Tuning a minibinder against DevR (DosR)

The target is the transcriptional regulatory protein DevR (DosR) from Comamonadaceae, or possibly one domain of it: MLLATILVEDSRTIRDNLIAALLEFADVEVLATAETASEAILAAARFAERWNLMILDLFLKEGSGLTVLRAFKERRSDQRIVVLTNYATPDIRSRCVMAGASAVFDKSTELEAFFDYLSA

The starting design is a 90-residue minibinder: MKKKRKKLKRLKRRFRSLLKAFKIELQKYAAKIRAQGSGSYKNKKSRKYLERSQEAYKRMKSIVDNSDDRKILRRPYRLALRGFLKLPSA

Predicted structure:
């Protein structure tokens, strides 16, 4: 199934290399990228009828990924928000799940699990 | 066979592009460690981690340069991405 994706990540170098890997290892179409919480919310609204995956970093140039999660806690059943972030402690994971995250992965320790999740 | 060759070329291009970014981040990290000075406990751990990351980079570069099997290259590519993402300031 094609994953129509919004990627929320403030580092250009990380974004470019994540996109390349997503295109290689998952069935992904990147609809938009965002560097801030406000940009992510605007992109998700712009593509409301199309996106079914958001890959979301919690630590953004401006704003918080938790703000984005809460903004879309109520969403279509075919829309998943997957947090991919540093410092995914148990407390942070719990906060993300309560805010409506579909899954949470640590960038540096759970990258294989993240790609496995996208293939499931 | 043309489809398979195109997929292999594309994977190698993406993998090599990642390795270029990885090398740049390793150089930045090495410079950051030099700027912190020698003798700090944190600096000693950082030097060891840098050394391991440099060896991982060299290993992944050798793999991409010496393999023409897309199946064999997929896991090393993901491992290189993980190594890149684990670097401080990446």
């Amino acid at each position: 199934m094609l994953l129509a994706t919004i990627l929320v990540e403030d580092s250009r170098t990380i974004r470019d290399n994540l996109i390349a890997a997503l295109l290689e290892f998952a069935d992904v179409e990147v609809l938009a990228t965002a560097e801030t919480a406000s940009e992510a919310i605007l992109a998700a609204a712009r593509f409301a009828e199309r996106w079914n995956l958001m890959i979301l970093d919690l630590f953004l140039k401006e704003g918080s990924g938790l703000t984005v999660l809460r903004a879309f806690k109520e969403r279509r059943s075919d829309q998943r928000i997957v947090v991919l972030t540093n410092y995914a402690t148990p407390d942070i994971r719990s906060r993300c799940v309560m805010a409506g995250a579909s899954a949470v992965f640590d960038k540096s320790t759970e990258l294989e699990a993240f790609f496995d999740y996208l293939s499931a | 066979m043309k489809k398979k060759r195109k997929k292999l070329k594309r994977l190698k291009r993406r993998f090599r592009s990642l390795l270029k970014a990885f090398k740049i981040e390793l150089q930045k990290y090495a410079a950051k460690i030099r700027a912190q000075g020698s003798g700090s406990y944190k600096n000693k751990k950082s030097r060891k981690y840098l050394e391991r990351s440099q060896e991982a980079y060299k290993r992944m570069k050798s793999i991409v340069d010496n393999s023409d099997d897309r199946k064999i290259l997929r896991r090393p590519y993901r491992l290189a991405l993980r190594g890149f993402l684990k670097l401080p300031s990446a």

The site is mostly helical, with the target's hydrophobic Ile14, Phe25, Leu111 and Phe115 lying among its polar Thr13 and Asn17 and acidic Glu24 and Glu112. The binder meets it with helices 1 and 3. All structures and binding outcomes here are computed, and none is measured.

Does predicted binding go up, down or stay flat after Ala21Asp and Pro76Ala?

Prediction: Up. On binder helix 1, Ala21 only grazes target Thr13 and Asn17, whereas aspartate rests against Thr13 and hydrogen-bonds to Asn17. Binder Arg74 also gains a salt bridge and a backbone hydrogen bond with target Glu24, while binder Arg78 leaves target Phe115. Position 76 makes no lasting contact, though removing a proline may steady helix 3. Either mutation could be responsible, and both are carried forward.

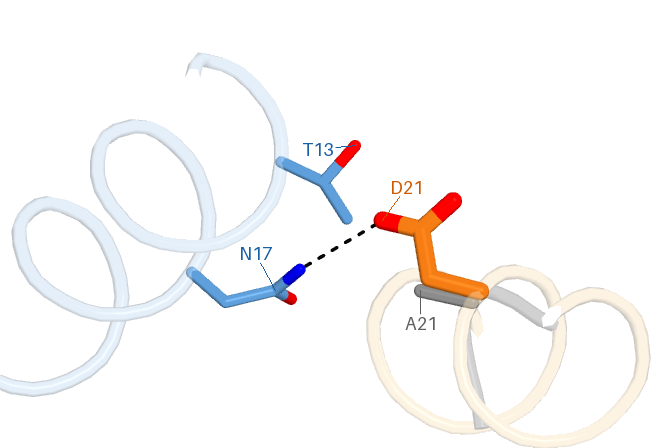
Ala21Asp beside target Thr13 and Asn17, with the old side chain gray, the new one orange and the target's residues blue. Each close-up shows one of several predicted models, with close polar atoms joined by dashes; the text goes by what most predictions agree on, which may be fewer bonds.

Does the candidate with Arg14Met and Arg78Tyr retain less predicted affinity than the best design so far?

Prediction: Yes, far less. On helix 1, Arg14 lies against target Ala20 and Leu23 and forms a salt bridge with Glu24. Methionine touches Ala20 and Glu24 but gives up Leu23 and the charge pairing. Binder Leu11 and Arg74 also lose their hold on Glu24. On helix 3, Tyr78 keeps target Phe25 and adds Phe115. Neither mutation is kept.

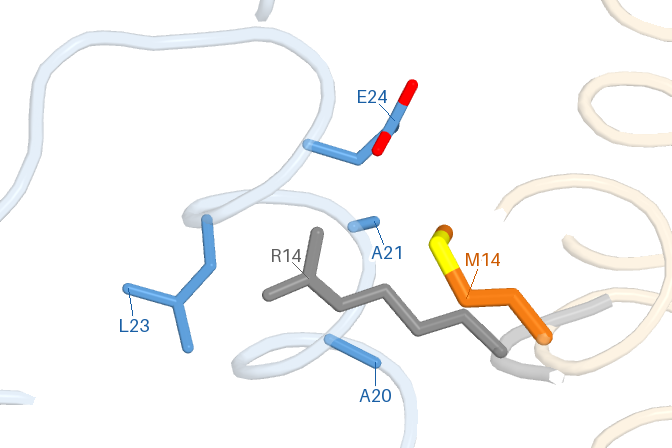
Arg14Met beside target Ala20, Leu23 and Glu24.

Should we expect Arg14Met and Arg74Asn to leave binding intact, or change it?

Prediction: Change it, much for the worse. Met14 repeats its losses. On helix 3, the short, neutral Asn74 still touches target Phe25 but lacks arginine's salt bridge and backbone hydrogen bond with target Glu24. A weakened network around that glutamate is a plausible cause, and the pair is dropped.

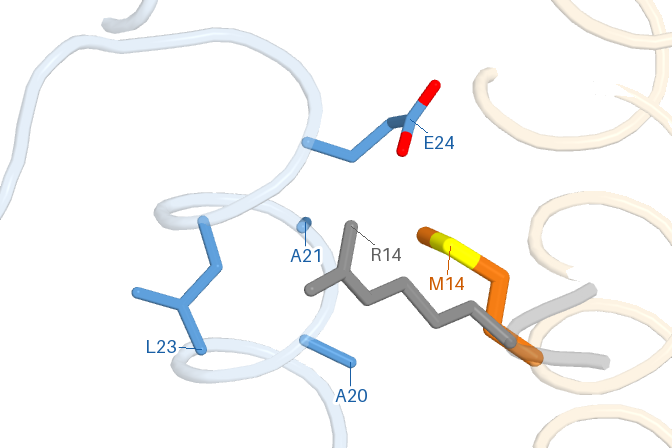
Arg14Met with target Ala20, Ala21, Leu23 and Glu24.

Could Arg14His and Arg78Tyr cost the binder some of its modelled grip?

Prediction: No, the grip stays about as before. His14 keeps target Ala20 and Leu23 and hydrogen-bonds to Glu24. Tyr78 meets target Phe25, Leu111 and Glu112, bonding to the Glu112 backbone. Binder Arg10 gains a hydrogen bond to the target's Leu23 backbone, while binder Arg74 loses its salt bridge. Since Tyr78 fares much worse alongside Met14, methionine looks like the liability. The best design so far stands.

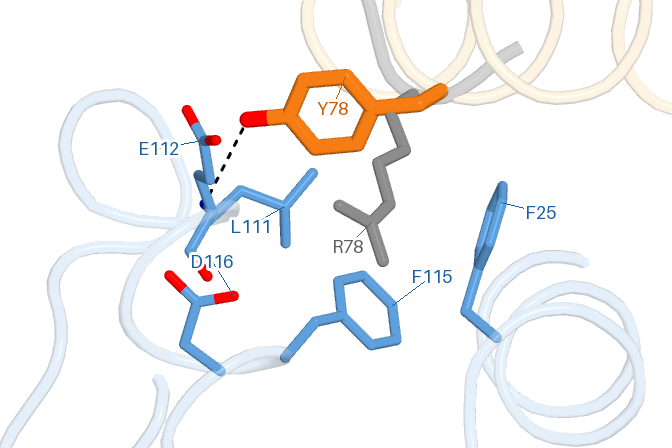
Arg78Tyr beside target Phe25, Leu111, Glu112 and Phe115.

Do Leu11Tyr and Arg14Met leave predicted binding unchanged?

Prediction: No, it falls sharply. Tyr11 on helix 1 leans on target Glu24 as leucine does. Met14 again loses target Leu23 and the salt bridge, binder Tyr77 slips off target Ala21 and Glu24, and binder Arg74 loses its backbone hydrogen bond. Met14 now fares badly with three different partners, which strengthens the case against it. Both mutations are discarded.

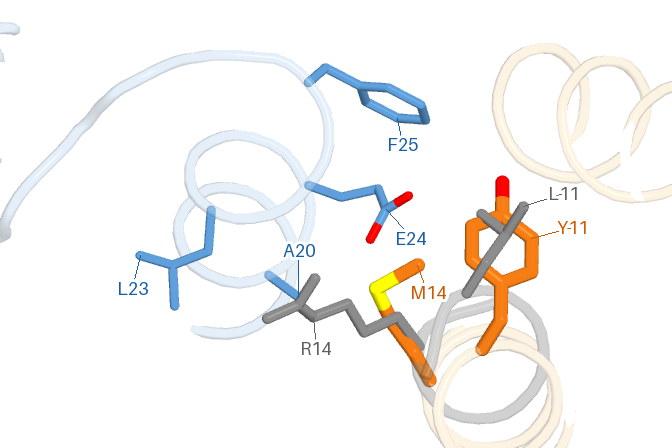
Arg14Met and Leu11Tyr beside target Ala20, Leu23, Glu24 and Phe25.

Up, down or flat: where does modelled binding go after Arg70His and Arg78Asn?

Prediction: Down. On helix 3, His70 scarcely reaches target Glu24, with which arginine forms a salt bridge. Asn78 still touches target Phe25, but a short polar side chain may suit that hydrophobic neighborhood poorly. This candidate cannot separate the two effects, and it is set aside.

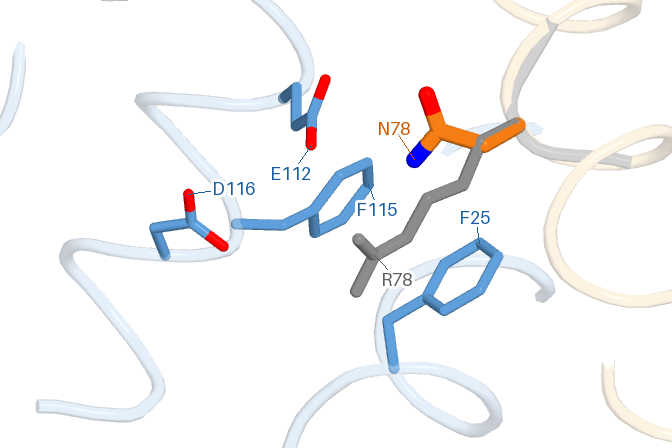
Arg78Asn beside target Phe25, Glu112 and Phe115.

Does the candidate with Gln36Met and Arg82Lys hold less predicted affinity than the best design so far?

Prediction: No, it holds about the same. Position 36 on helix 1 has no stable contact before or after. On helix 3, arginine and lysine at 82 are both positive and only skim the target near Ser108 and Leu111. Neither mutation is adopted.

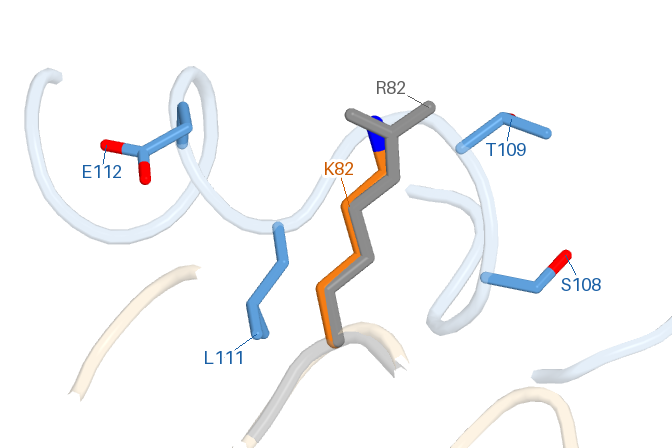
Arg82Lys beside target Ser108, Thr109, Leu111 and Glu112.

Are Tyr77Phe and Leu79Val expected to preserve binding, or alter it?

Prediction: Alter it, greatly for the worse. On helix 3, Phe77 keeps tyrosine's contacts with target Ala21, Glu24 and Phe25 and adds Ala20, while position 79 stays clear of the target. These contacts do not explain the loss. The missing hydroxyl may matter, or valine may form a poorer helix than leucine. Both mutations are dropped.

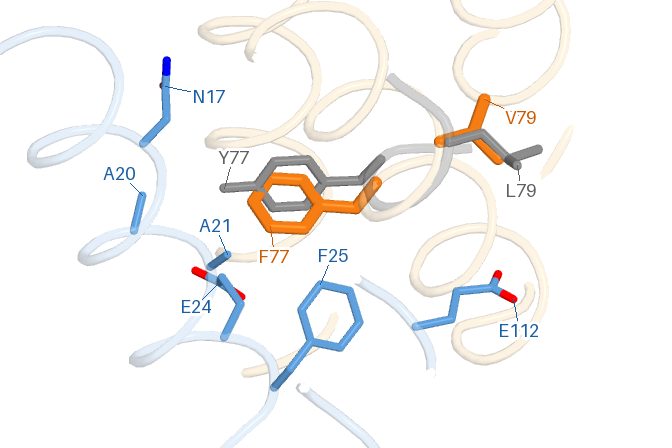
Tyr77Phe and Leu79Val with target Ala20, Ala21, Glu24 and Phe25.

Could Arg70Met and Ala90Gly loosen the predicted grip?

Prediction: No, it stays much as it is. Met70 gives up the salt bridge to target Glu24, and Gly90, at the binder's tail, loses a faint touch on target Ile14. The Arg70 bridge thus seems dispensable, which shifts suspicion toward Asn78 in the earlier pairing with His70. Nothing is carried forward.

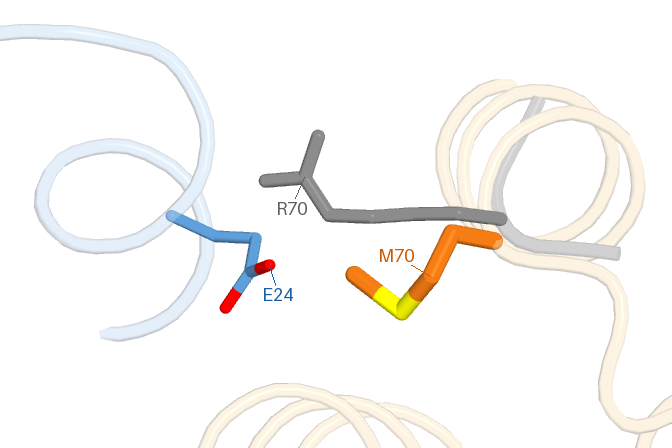
Arg70Met beside target Glu24.

Is computed binding unchanged by Leu11Gln and Arg78Asn?

Prediction: No, it drops steeply. Binder Leu11 and Arg78 ordinarily rest on target Glu24 and Phe25, respectively. With both replaced by polar amides, the binder cannot be placed reliably, so there are no new contacts to interpret. The result fits the doubt about Asn78, though Gln11 may contribute. The candidate is rejected.

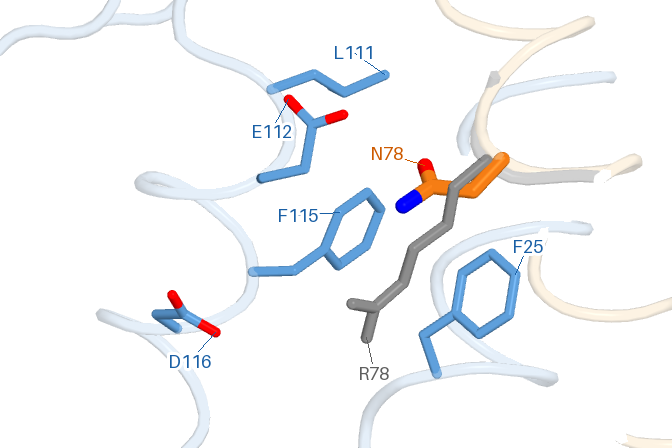
Arg78Asn with target Phe25, Leu111, Glu112 and Phe115.

Is predicted binding up, down or flat after Ser17Asn and Arg82Lys?

Prediction: Roughly flat. Binder position 17, on helix 1, only brushes target Asn17 with either side chain, and Lys82 remains at the fringe of target Ser108 and Leu111. Binder Tyr77 loses contact with target Ala21 at no evident cost. The best design so far is retained.

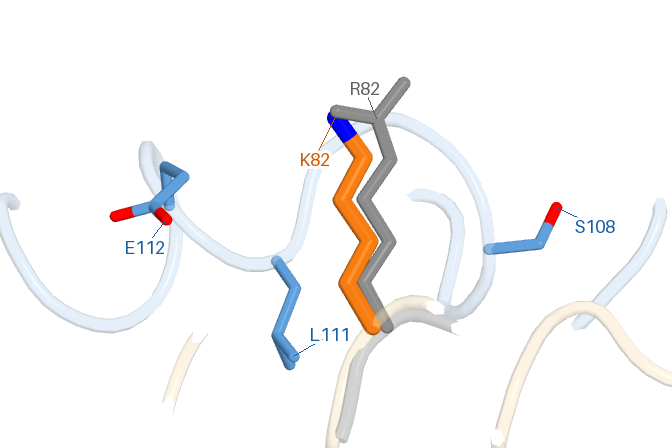
Arg82Lys with target Ser108, Leu111 and Glu112.

Does the candidate with Arg78Met and Pro88Met retain less modelled affinity than the best design so far?

Prediction: No, it holds more. Where Arg78 rests only on target Phe25, the flexible, nonpolar methionine also reaches Leu111, Glu112 and Phe115. Near the end of helix 3, Met88 settles against target Ile14, where proline has no stable contact. Fuller coverage of hydrophobic surface probably explains the gain, though neither mutation is tested alone. Both join the best design so far.

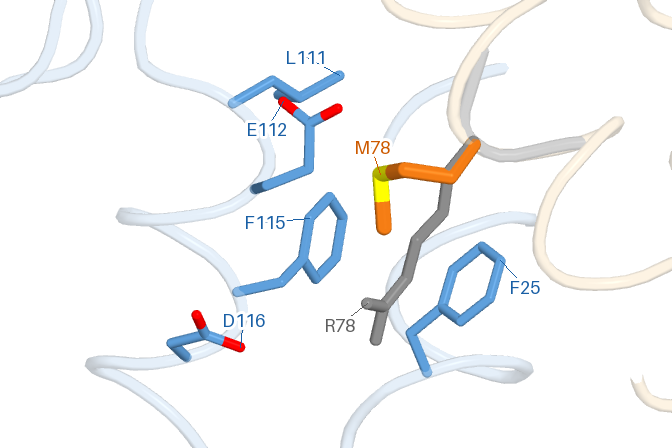
Arg78Met beside target Phe25, Leu111, Glu112 and Phe115.

Should we expect Arg14Phe and Met78Arg to leave binding intact, or change it?

Prediction: Leave it about intact. Phe14 keeps target Ala20 and Leu23 without the salt bridge, while binder Arg10 now pairs with target Glu24 and bonds to the Leu23 backbone, perhaps compensating. Arg78 retreats to target Phe25 alone. Either Phe14 offsets that retreat or Met88 supplies much of the preceding gain. The design keeps Arg14 and Met78.

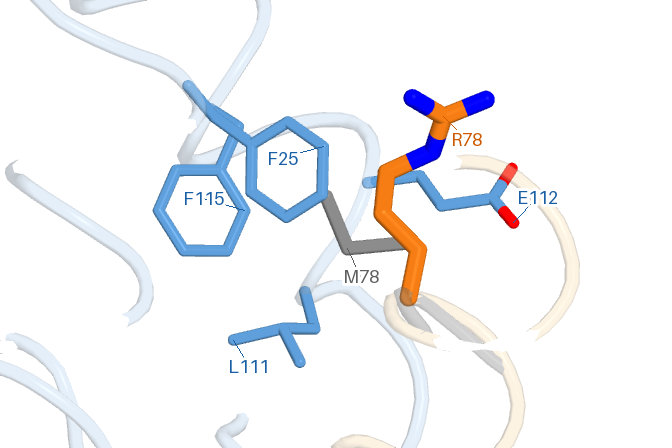
Met78Arg beside target Phe25, Leu111, Glu112 and Phe115.

Could Arg82Lys and Leu87Val cost some of the computed grip?

Prediction: No, it remains about the same. Binder Arg82 now touches target Ser108 and forms a salt bridge with Glu112. Lysine preserves that bridge while lying against target Leu111 and Glu112, and position 87 on helix 3 makes no lasting contact either way. Neither mutation is taken up.

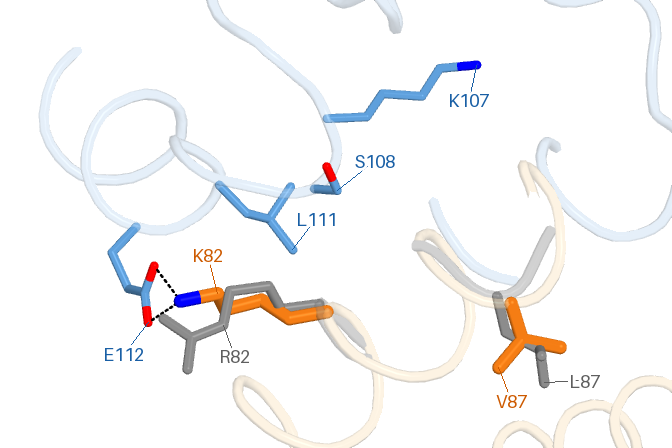
Arg82Lys and Leu87Val with target Lys107, Ser108, Leu111 and Glu112.

Do Phe84Gln and Ser89Arg leave modelled binding unchanged?

Prediction: No, it goes far down. On helix 3, the Phe84 ring covers target Thr13, Ile14 and Asn17. Glutamine keeps Ile14 and hydrogen-bonds to Asn17 but leaves Thr13. Arg89 reaches target Asn86 and Tyr87 and bonds to Ser108, while binder Arg74 and Tyr77 lose their bonds to target Glu24 and Ala21, respectively. The added polar contacts apparently cannot repay these losses, and the pair is dropped.

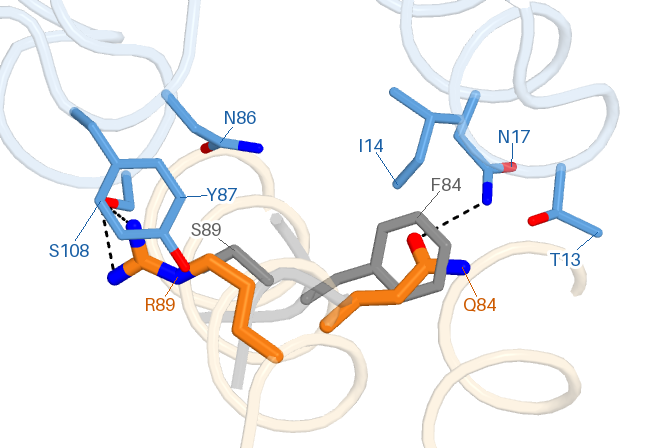
Phe84Gln and Ser89Arg beside target Thr13, Ile14, Asn17, Asn86, Tyr87 and Ser108.

Does predicted binding rise, fall or stay flat after Arg82Phe and Phe84Asn?

Prediction: It falls a long way. Phe82 lies against target Leu111 and Glu112 but cannot form a salt bridge. Asn84 trades the ring's packing for a hydrogen bond to target Asn17, and binder Arg74 and Tyr77 again lose their bonds to the target backbone. Two poor results with amides at 84 suggest that the ring matters, although each comes with another mutation. This candidate is not kept.

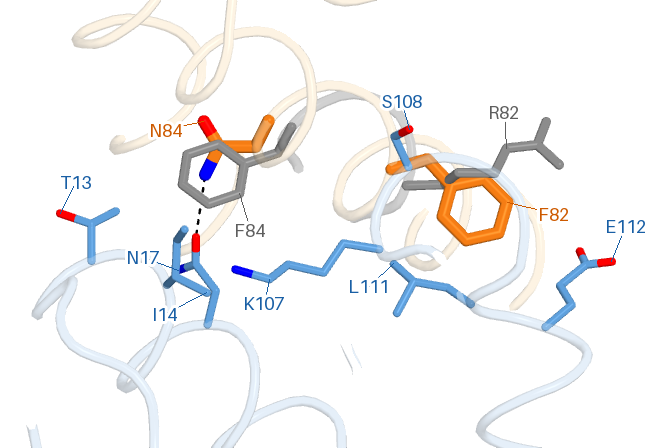
Arg82Phe and Phe84Asn beside target Thr13, Ile14, Asn17, Leu111 and Glu112.

The best design overall carries Ala21Asp, Pro76Ala, Arg78Met and Pro88Met. It has a confidently modelled interface and is predicted to bind better than the start. Its sequence is: MKKKRKKLKRLKRRFRSLLKDFKIELQKYAAKIRAQGSGSYKNKKSRKYLERSQEAYKRMKSIVDNSDDRKILRRAYMLALRGFLKLMSA

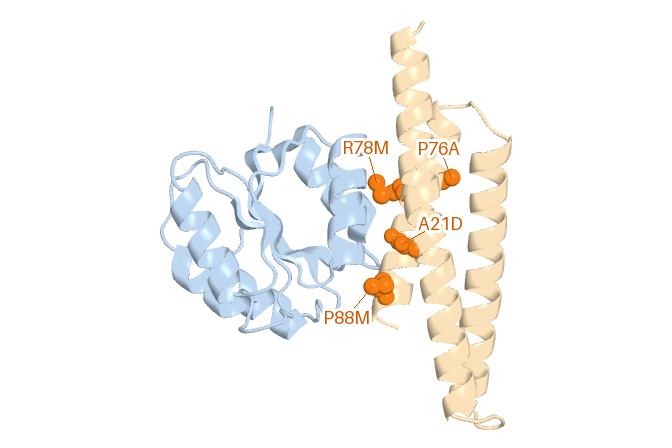
The whole final complex, with the target pale blue, the binder pale orange and the side chains that differ from the start as orange spheres.

The predictions favor a binder whose helix 3 presents a long hydrophobic face. Binder Met78 and Leu81 cover target Leu111 and Phe115, binder Tyr77 and Met78 meet target Phe25, and binder Phe84, Leu85 and Met88 gather around target Ile14. Polar contacts border this face, with binder Asp21 bonding to target Asn17, Arg74 to target Glu24, and Tyr77 to the backbone of target Ala21.

At binder position 14, the predictions favor a side chain that reaches both Ala20 and Leu23 of the target, as arginine, histidine and phenylalanine do. Position 82 accepts arginine or lysine, and the charge at 70 appears optional. They disfavor methionine at 14, asparagine at 78, amides at 84, and Tyr77Phe combined with Leu79Val, with the caution that every one of these lessons comes from mutations made in pairs.